# Reshaping a minibinder against a HicA family toxin

The target is a type II toxin-antitoxin system HicA family toxin from Gammaproteobacteria.

Target sequence: MPTILLDQTNASLHTSKAAKRCEEVVKLLEGLGFQVRDGKCPGHKIYTHPGLPDFRSGSFNCEHGKNPQIKLAYISNILRVLSEHDSALRAYLER

Starting binder sequence: SKEEEEEFILEIIRDLFQMYVSDLTELAELRRRLAQAGSASKAIAARITYVEEDIEILEEELISSFNAAEAKGLESAEILALKREFERLRRARS

Predicted starting complex, target first:
Amino acid sequence: MPTILLDQTNASLHTSKAAKRCEEVVKLLEGLGFQVRDGKCPGHKIYTHPGLPDFRSGSFNCEHGKNPQIKLAYISNILRVLSEHDSALRAYLER
Amino acid sequence: SKEEEEEFILEIIRDLFQMYVSDLTELAELRRRLAQAGSASKAIAARITYVEEDIEILEEELISSFNAAEAKGLESAEILALKREFERLRRARS
Repeated sequence: MPTILLDQTNASLHTSKAAKRCEEVVKLLEGLGFQVRDGKCPGHKIYTHPGLPDFRSGSFNCEHGKNPQIKLAYISNILRVLSEHDSALRAYLER
Repeated sequence: SKEEEEEFILEIIRDLFQMYVSDLTELAELRRRLAQAGSASKAIAARITYVEEDIEILEEELISSFNAAEAKGLESAEILALKREFERLRRARS
């Protein structure tokens, strides 16, 4: 079920905050239908979602280097976004 | 805790604000260079467009972050000072 994917993503971000790599977060967001692109500043990622009419964009910063990590504050911010748009995400994923 | 939530959102706001000020600084320099080189410099004009687009993204993210802080009752002196300065800079730009 597509909504299981959202539940799994929430659980993964919640339980593994300190260990998350930026590439992993990008893949998790893309799996929920988000589009992730680079911003002007190196390591700045911007995510949008075509199925969420009340969501403009979100962002996070990747640290530098090979296989960079993401700060806990950005994981918490992503969890807030997923919570705020829970119903719309579930509807999108079931279509 | 509330203190931990405030530190999280402050960290994000500081990052975004630093990028915003950097973009405004670059934009001012690019506009000065364009005026000196004349309007025929396509490279400078293209960079200006790119920086202006990034500024708009950063403004939206900063607004969202300040709204999130307000919704959670996070009113530390630093958050309020950054919000005041952001509003001043945004007003000066428009």

Every structure and outcome here is a computed prediction, and none comes from a laboratory measurement.

## Around the target's lysines

What is the expected affinity change when the starting design, our first parent sequence, receives Y50L? A decrease. Tyr50, on the binder's second helix, lies against Lys40 in a target loop, whereas leucine meets target His64 in a shifted pose. The broad ring probably covers the lysine's hydrocarbon stem better than leucine can, and Tyr50 stays.

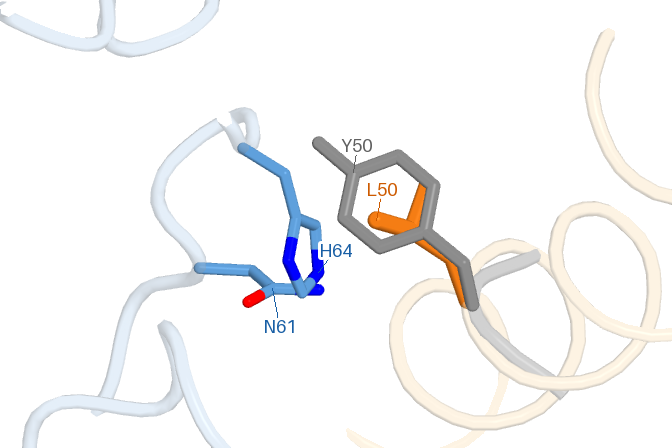
Y50L beside target Asn61 and His64, with the old side chain in gray, the new one in orange and target residues in blue. Only one of the repeated predictions is pictured each time, with dashes for its possible hydrogen bonds; the discussion ignores those that don't recur across predictions.

Does the D23Y variant outperform the parent sequence at binding? No, it is predicted to do far worse. Asp23, on the binder's first helix, rests against target Lys40 and forms a salt bridge with it. The tyrosine variant cannot be placed reliably on the target. Lost charge or added bulk could be responsible, and the replacement is dropped.

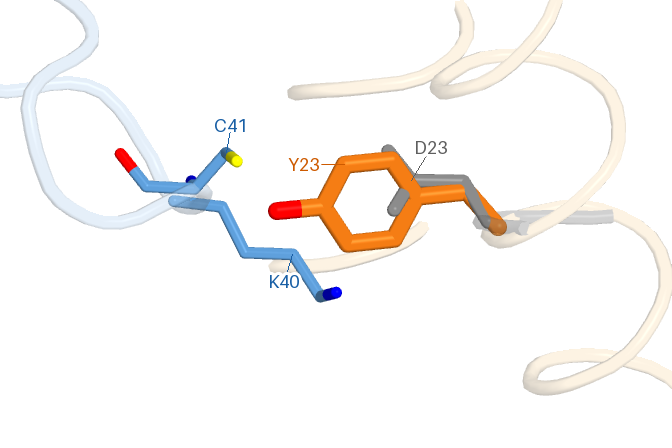
D23Y laid onto the parent's pose, with target Lys40 and Cys41.

Does E11F improve or worsen binding to the target? Neither; it looks neutral in the prediction. Glu11, on the binder's first helix, pairs with target Lys71 and leans on Ala73. Phenylalanine only grazes target Ser76, and the binder sits differently. That rearrangement may offset the missing salt bridge, but it brings no gain, so Glu11 remains.

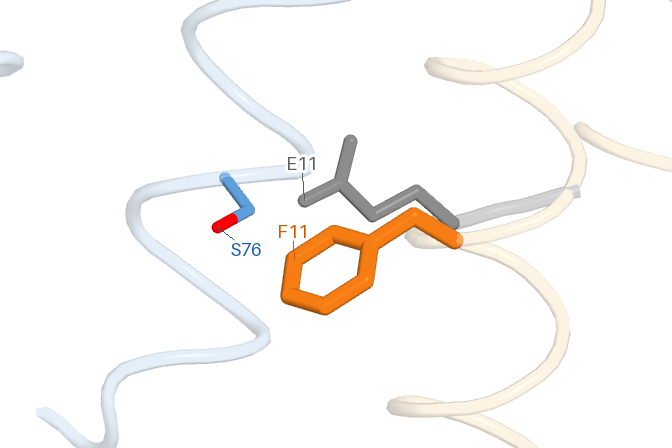
E11F near target Ser76, with the parent laid onto the new pose.

## The target's serines and the Lys40 loop

How is affinity expected to change with E61D? It falls sharply. Glu61, on the binder's second helix, hydrogen bonds to target Ser57 and sits against Ser59. Aspartate keeps the charge but is one carbon shorter, and no dependable bound arrangement emerges. Reach seems to matter here, and the parent sequence stands.

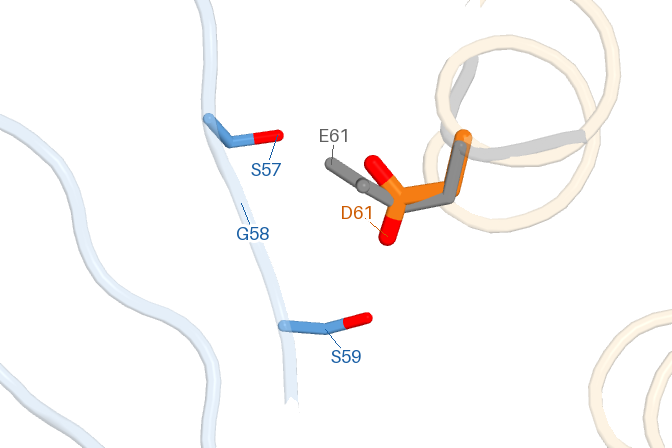
E61D laid onto the parent's pose, with target Ser57, Gly58 and Ser59.

Does E61Q, at the same position, outperform the parent sequence? No, its modelled binding is weaker. Glutamine has the length to reach the target's serines, but it trades the carboxylate for a neutral amide, and the binder's placement is again uncertain. Together, these rounds suggest that the site wants both length and a charged hydrogen bond acceptor. Glutamate is retained.

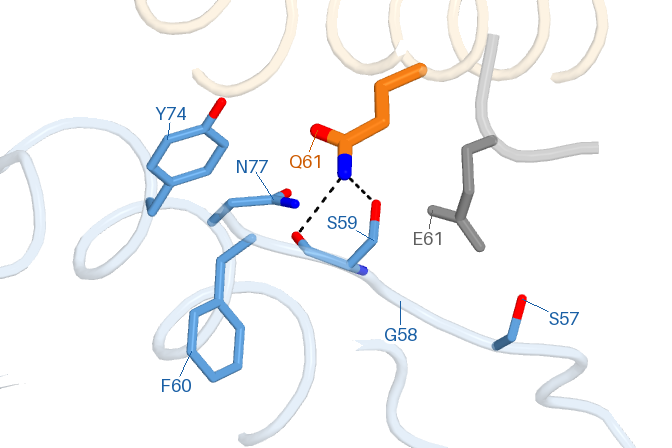
E61Q with nearby target residues, including Ser57, Gly58 and Ser59.

Does E26L help or harm predicted binding? It harms it. Glu26, on the binder's first helix, forms its own salt bridge with target Lys40. Leucine cannot pair with that charge, and the variant has no trustworthy pose. The acid probably helps locate the binder against this loop, and it stays.

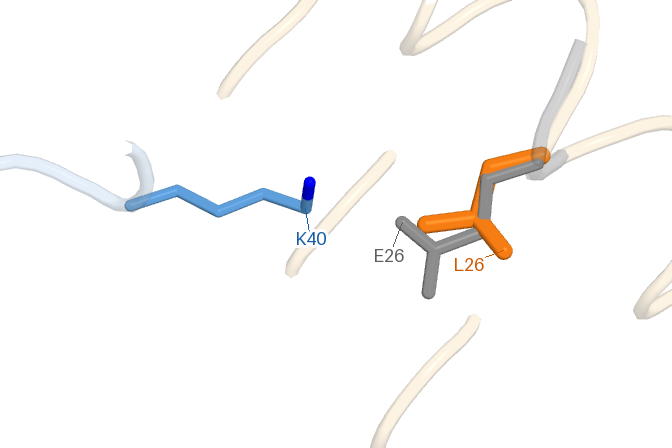
E26L laid onto the parent's pose, with target Lys40.

## The first helix's outlying positions and the second helix's middle

What is the expected affinity change for T25R? An increase. Neither threonine nor arginine at this first-helix position keeps a steady hold on the target, although a salt bridge appears elsewhere, between binder Glu60 and target Arg56. The effect is presumably indirect, and the contacts do not show how it arises. T25R joins the parent sequence.

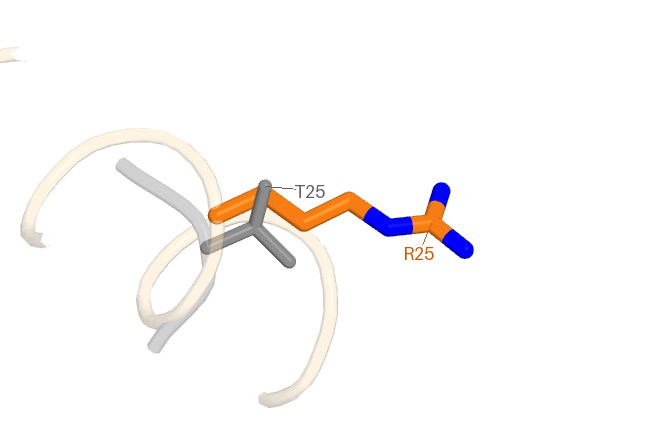
T25R, with no target residue close enough to be drawn.

With Arg25 in the binder, does E61Q outperform the parent sequence? No, it is predicted to underperform by a wide margin. In this parent, Glu61 lies against target Ser59 without the earlier hydrogen bond to Ser57, yet glutamine still leaves the pose unresolved. The value of glutamate therefore seems to go beyond that one bond, and it is kept.

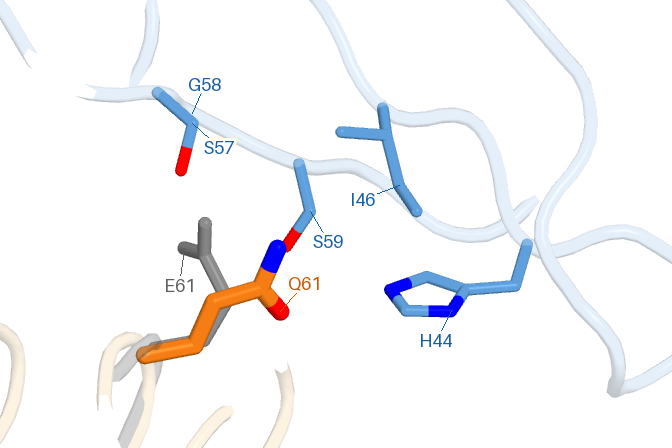
E61Q laid onto the parent's pose, with target His44, Ile46, Ser57, Gly58 and Ser59.

Does E60Y improve or worsen modelled binding? It improves it. The binder's second helix gives up the salt bridge from Glu60 to target Arg56, and in a shifted pose the tyrosine settles against target Arg56 and Ser57. An aromatic ring offers arginine a broad, flat surface, which may be worth more here than a charge pair. E60Y is carried forward.

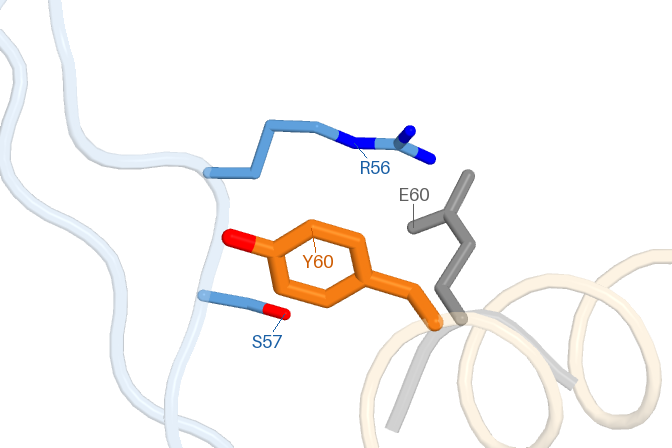
E60Y with target Arg56 and Ser57.

## The ends of the helices

What happens to expected affinity with E4Q? It decreases. Near the start of the binder's first helix, neither Glu4 nor glutamine makes a lasting target contact. The variant even gains salt bridges, from binder Arg47 to target Glu63 and from binder Asp54 to target Lys71. The contacts do not explain the loss, and the replacement is set aside.

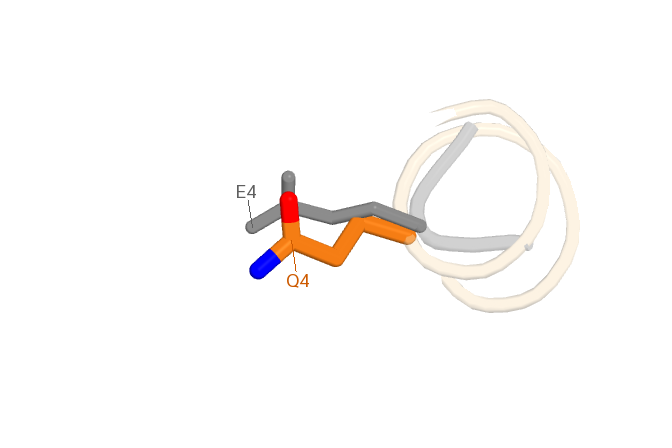
E4Q with the parent laid onto the new pose and no target residue near enough to show.

Does the A68F variant bind better than the parent sequence? Yes, according to the prediction. Ala68, late in the binder's second helix, only brushes target Arg80, whereas phenylalanine lies against it. The pose shifts, and binder Glu11 gains a salt bridge to target Lys71. Hydrogen bonds also form from binder Tyr60 to the backbone of target Arg56 and from binder Glu61 to target Ser57. The larger side chain may help seat the whole interface, and A68F is kept.

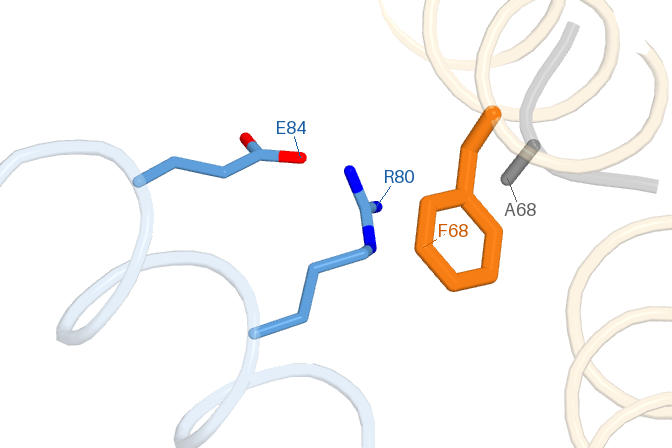
A68F with target Arg80 and Glu84.

## Along the binding faces of the helices

Does F8D strengthen or weaken predicted binding? It weakens it greatly. Phe8, on the binder's first helix, nestles against Leu72, Ala73 and Ser76 of a target helix. Aspartate holds none of these contacts, and the binder adopts another pose. A small, charged group is probably a poor match for this largely nonpolar patch, so Phe8 stays.

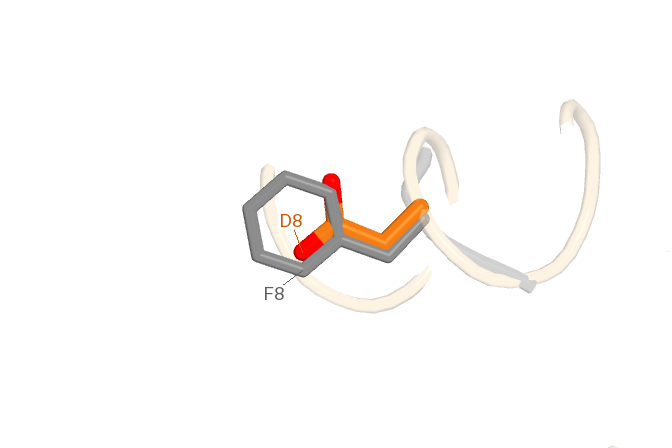
F8D with the parent laid onto the new pose and no target residue within drawing range.

What affinity change is expected for M19F? A decrease. Met19, on the binder's first helix, fits against target Cys41 and His44. Phenylalanine keeps both and also reaches target Asn61, so touching more residues is no guarantee of improvement. Flexible methionine may follow this surface better than a rigid ring does, and it is retained.

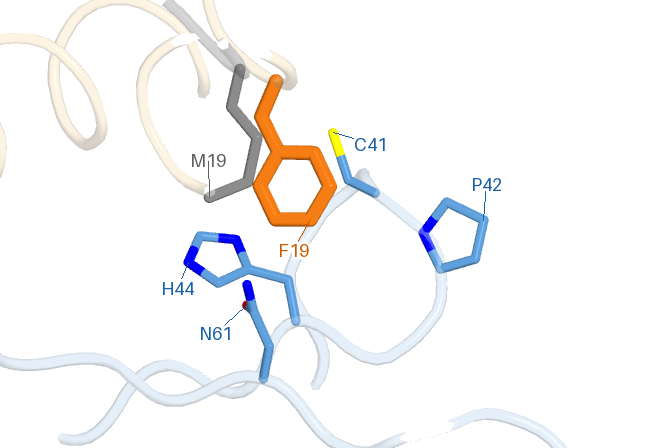
M19F with target Cys41, Pro42, His44 and Asn61.

Does D23N outperform the parent sequence at binding? No, they are predicted to perform alike, and the parent is unchanged. Asparagine loses the packing and salt bridge that binder Asp23 makes with target Lys40, and the binder takes a different pose. Since the charge can go at little cost, bulk becomes the likelier problem with D23Y, although that round used an earlier parent.

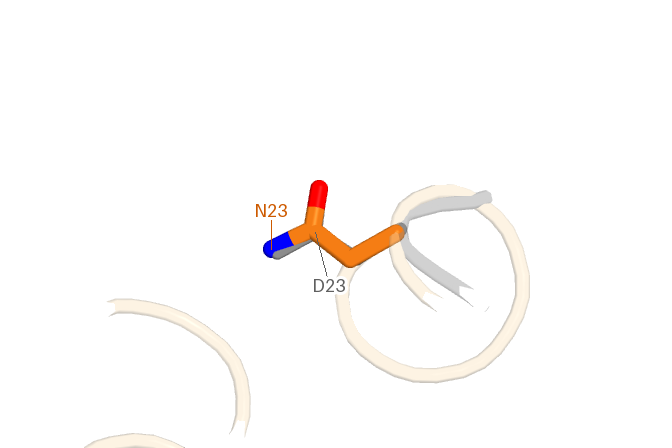
D23N with the parent laid onto the new pose and no target residue close enough to appear.

Does F8N improve or worsen binding to the target? It worsens computed binding by a large margin and is discarded. Like aspartate, asparagine loses the ring's contacts with target Leu72, Ala73 and Ser76, and the pose changes. Because asparagine is neutral, the shared problem appears to be the loss of a large hydrophobic side chain.

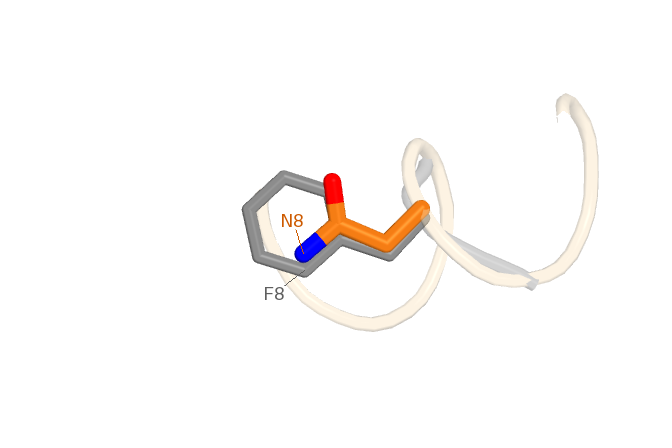
F8N with the parent laid onto the new pose and no target residue near enough to draw.

What is the expected affinity change for Y60M? A large decrease. Binder Tyr60 rests on target Arg56 and Ser57 and hydrogen bonds to the Arg56 backbone, while methionine finds no stable contact. The pose shifts, and binder Glu61 loses its hydrogen bond to target Ser59. The ring, its hydroxyl or both may steady this part of the interface, and tyrosine stays.

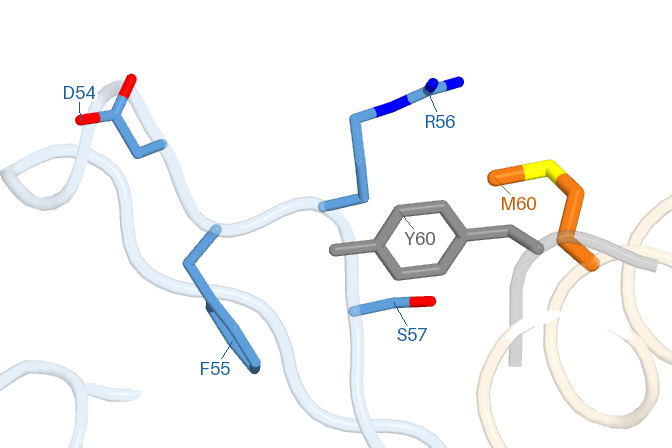
Y60M with target Asp54, Phe55, Arg56 and Ser57.

## The interface as a whole

The best design carries T25R/E60Y/A68F. It is predicted to bind far better than the starting design, and its interface is modelled with confidence.

Final binder sequence: SKEEEEEFILEIIRDLFQMYVSDLRELAELRRRLAQAGSASKAIAARITYVEEDIEILEYELISSFNFAEAKGLESAEILALKREFERLRRARS

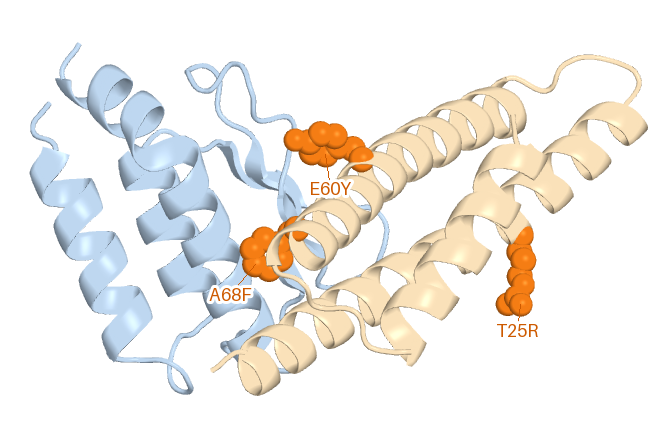
The final complex, with the target in pale blue, the binder in pale orange and the T25R/E60Y/A68F side chains as orange spheres.

On the binder's first helix, the predictions favor a large hydrophobic residue, Phe8, against target Leu72, Ala73 and Ser76, and flexible Met19 against target Cys41 and His44. Between them, binder Ile12 adds packing and Asp15 hydrogen bonds to target Asn61 and Tyr74, though neither is varied here. Binder Arg25 is favored despite having no steady target contact.

On the second helix, they favor aromatic rings beside the target's arginines, with Tyr60 at Arg56 and Phe68 at Arg80, and they call for both the length and the charge of Glu61 at the target's serines. Target Lys40 is best served by the acid of binder Glu26 and the ring of Tyr50, while the salt bridges from binder Glu11 and Asp23 appear more dispensable.

The predictions argue against small polar residues at binder position 8, aromatic rings at 19 or 23, leucine at 26 or 50, methionine at 60, and a shortened or neutralized Glu61. They also disfavor glutamine at position 4, for reasons the contacts leave open.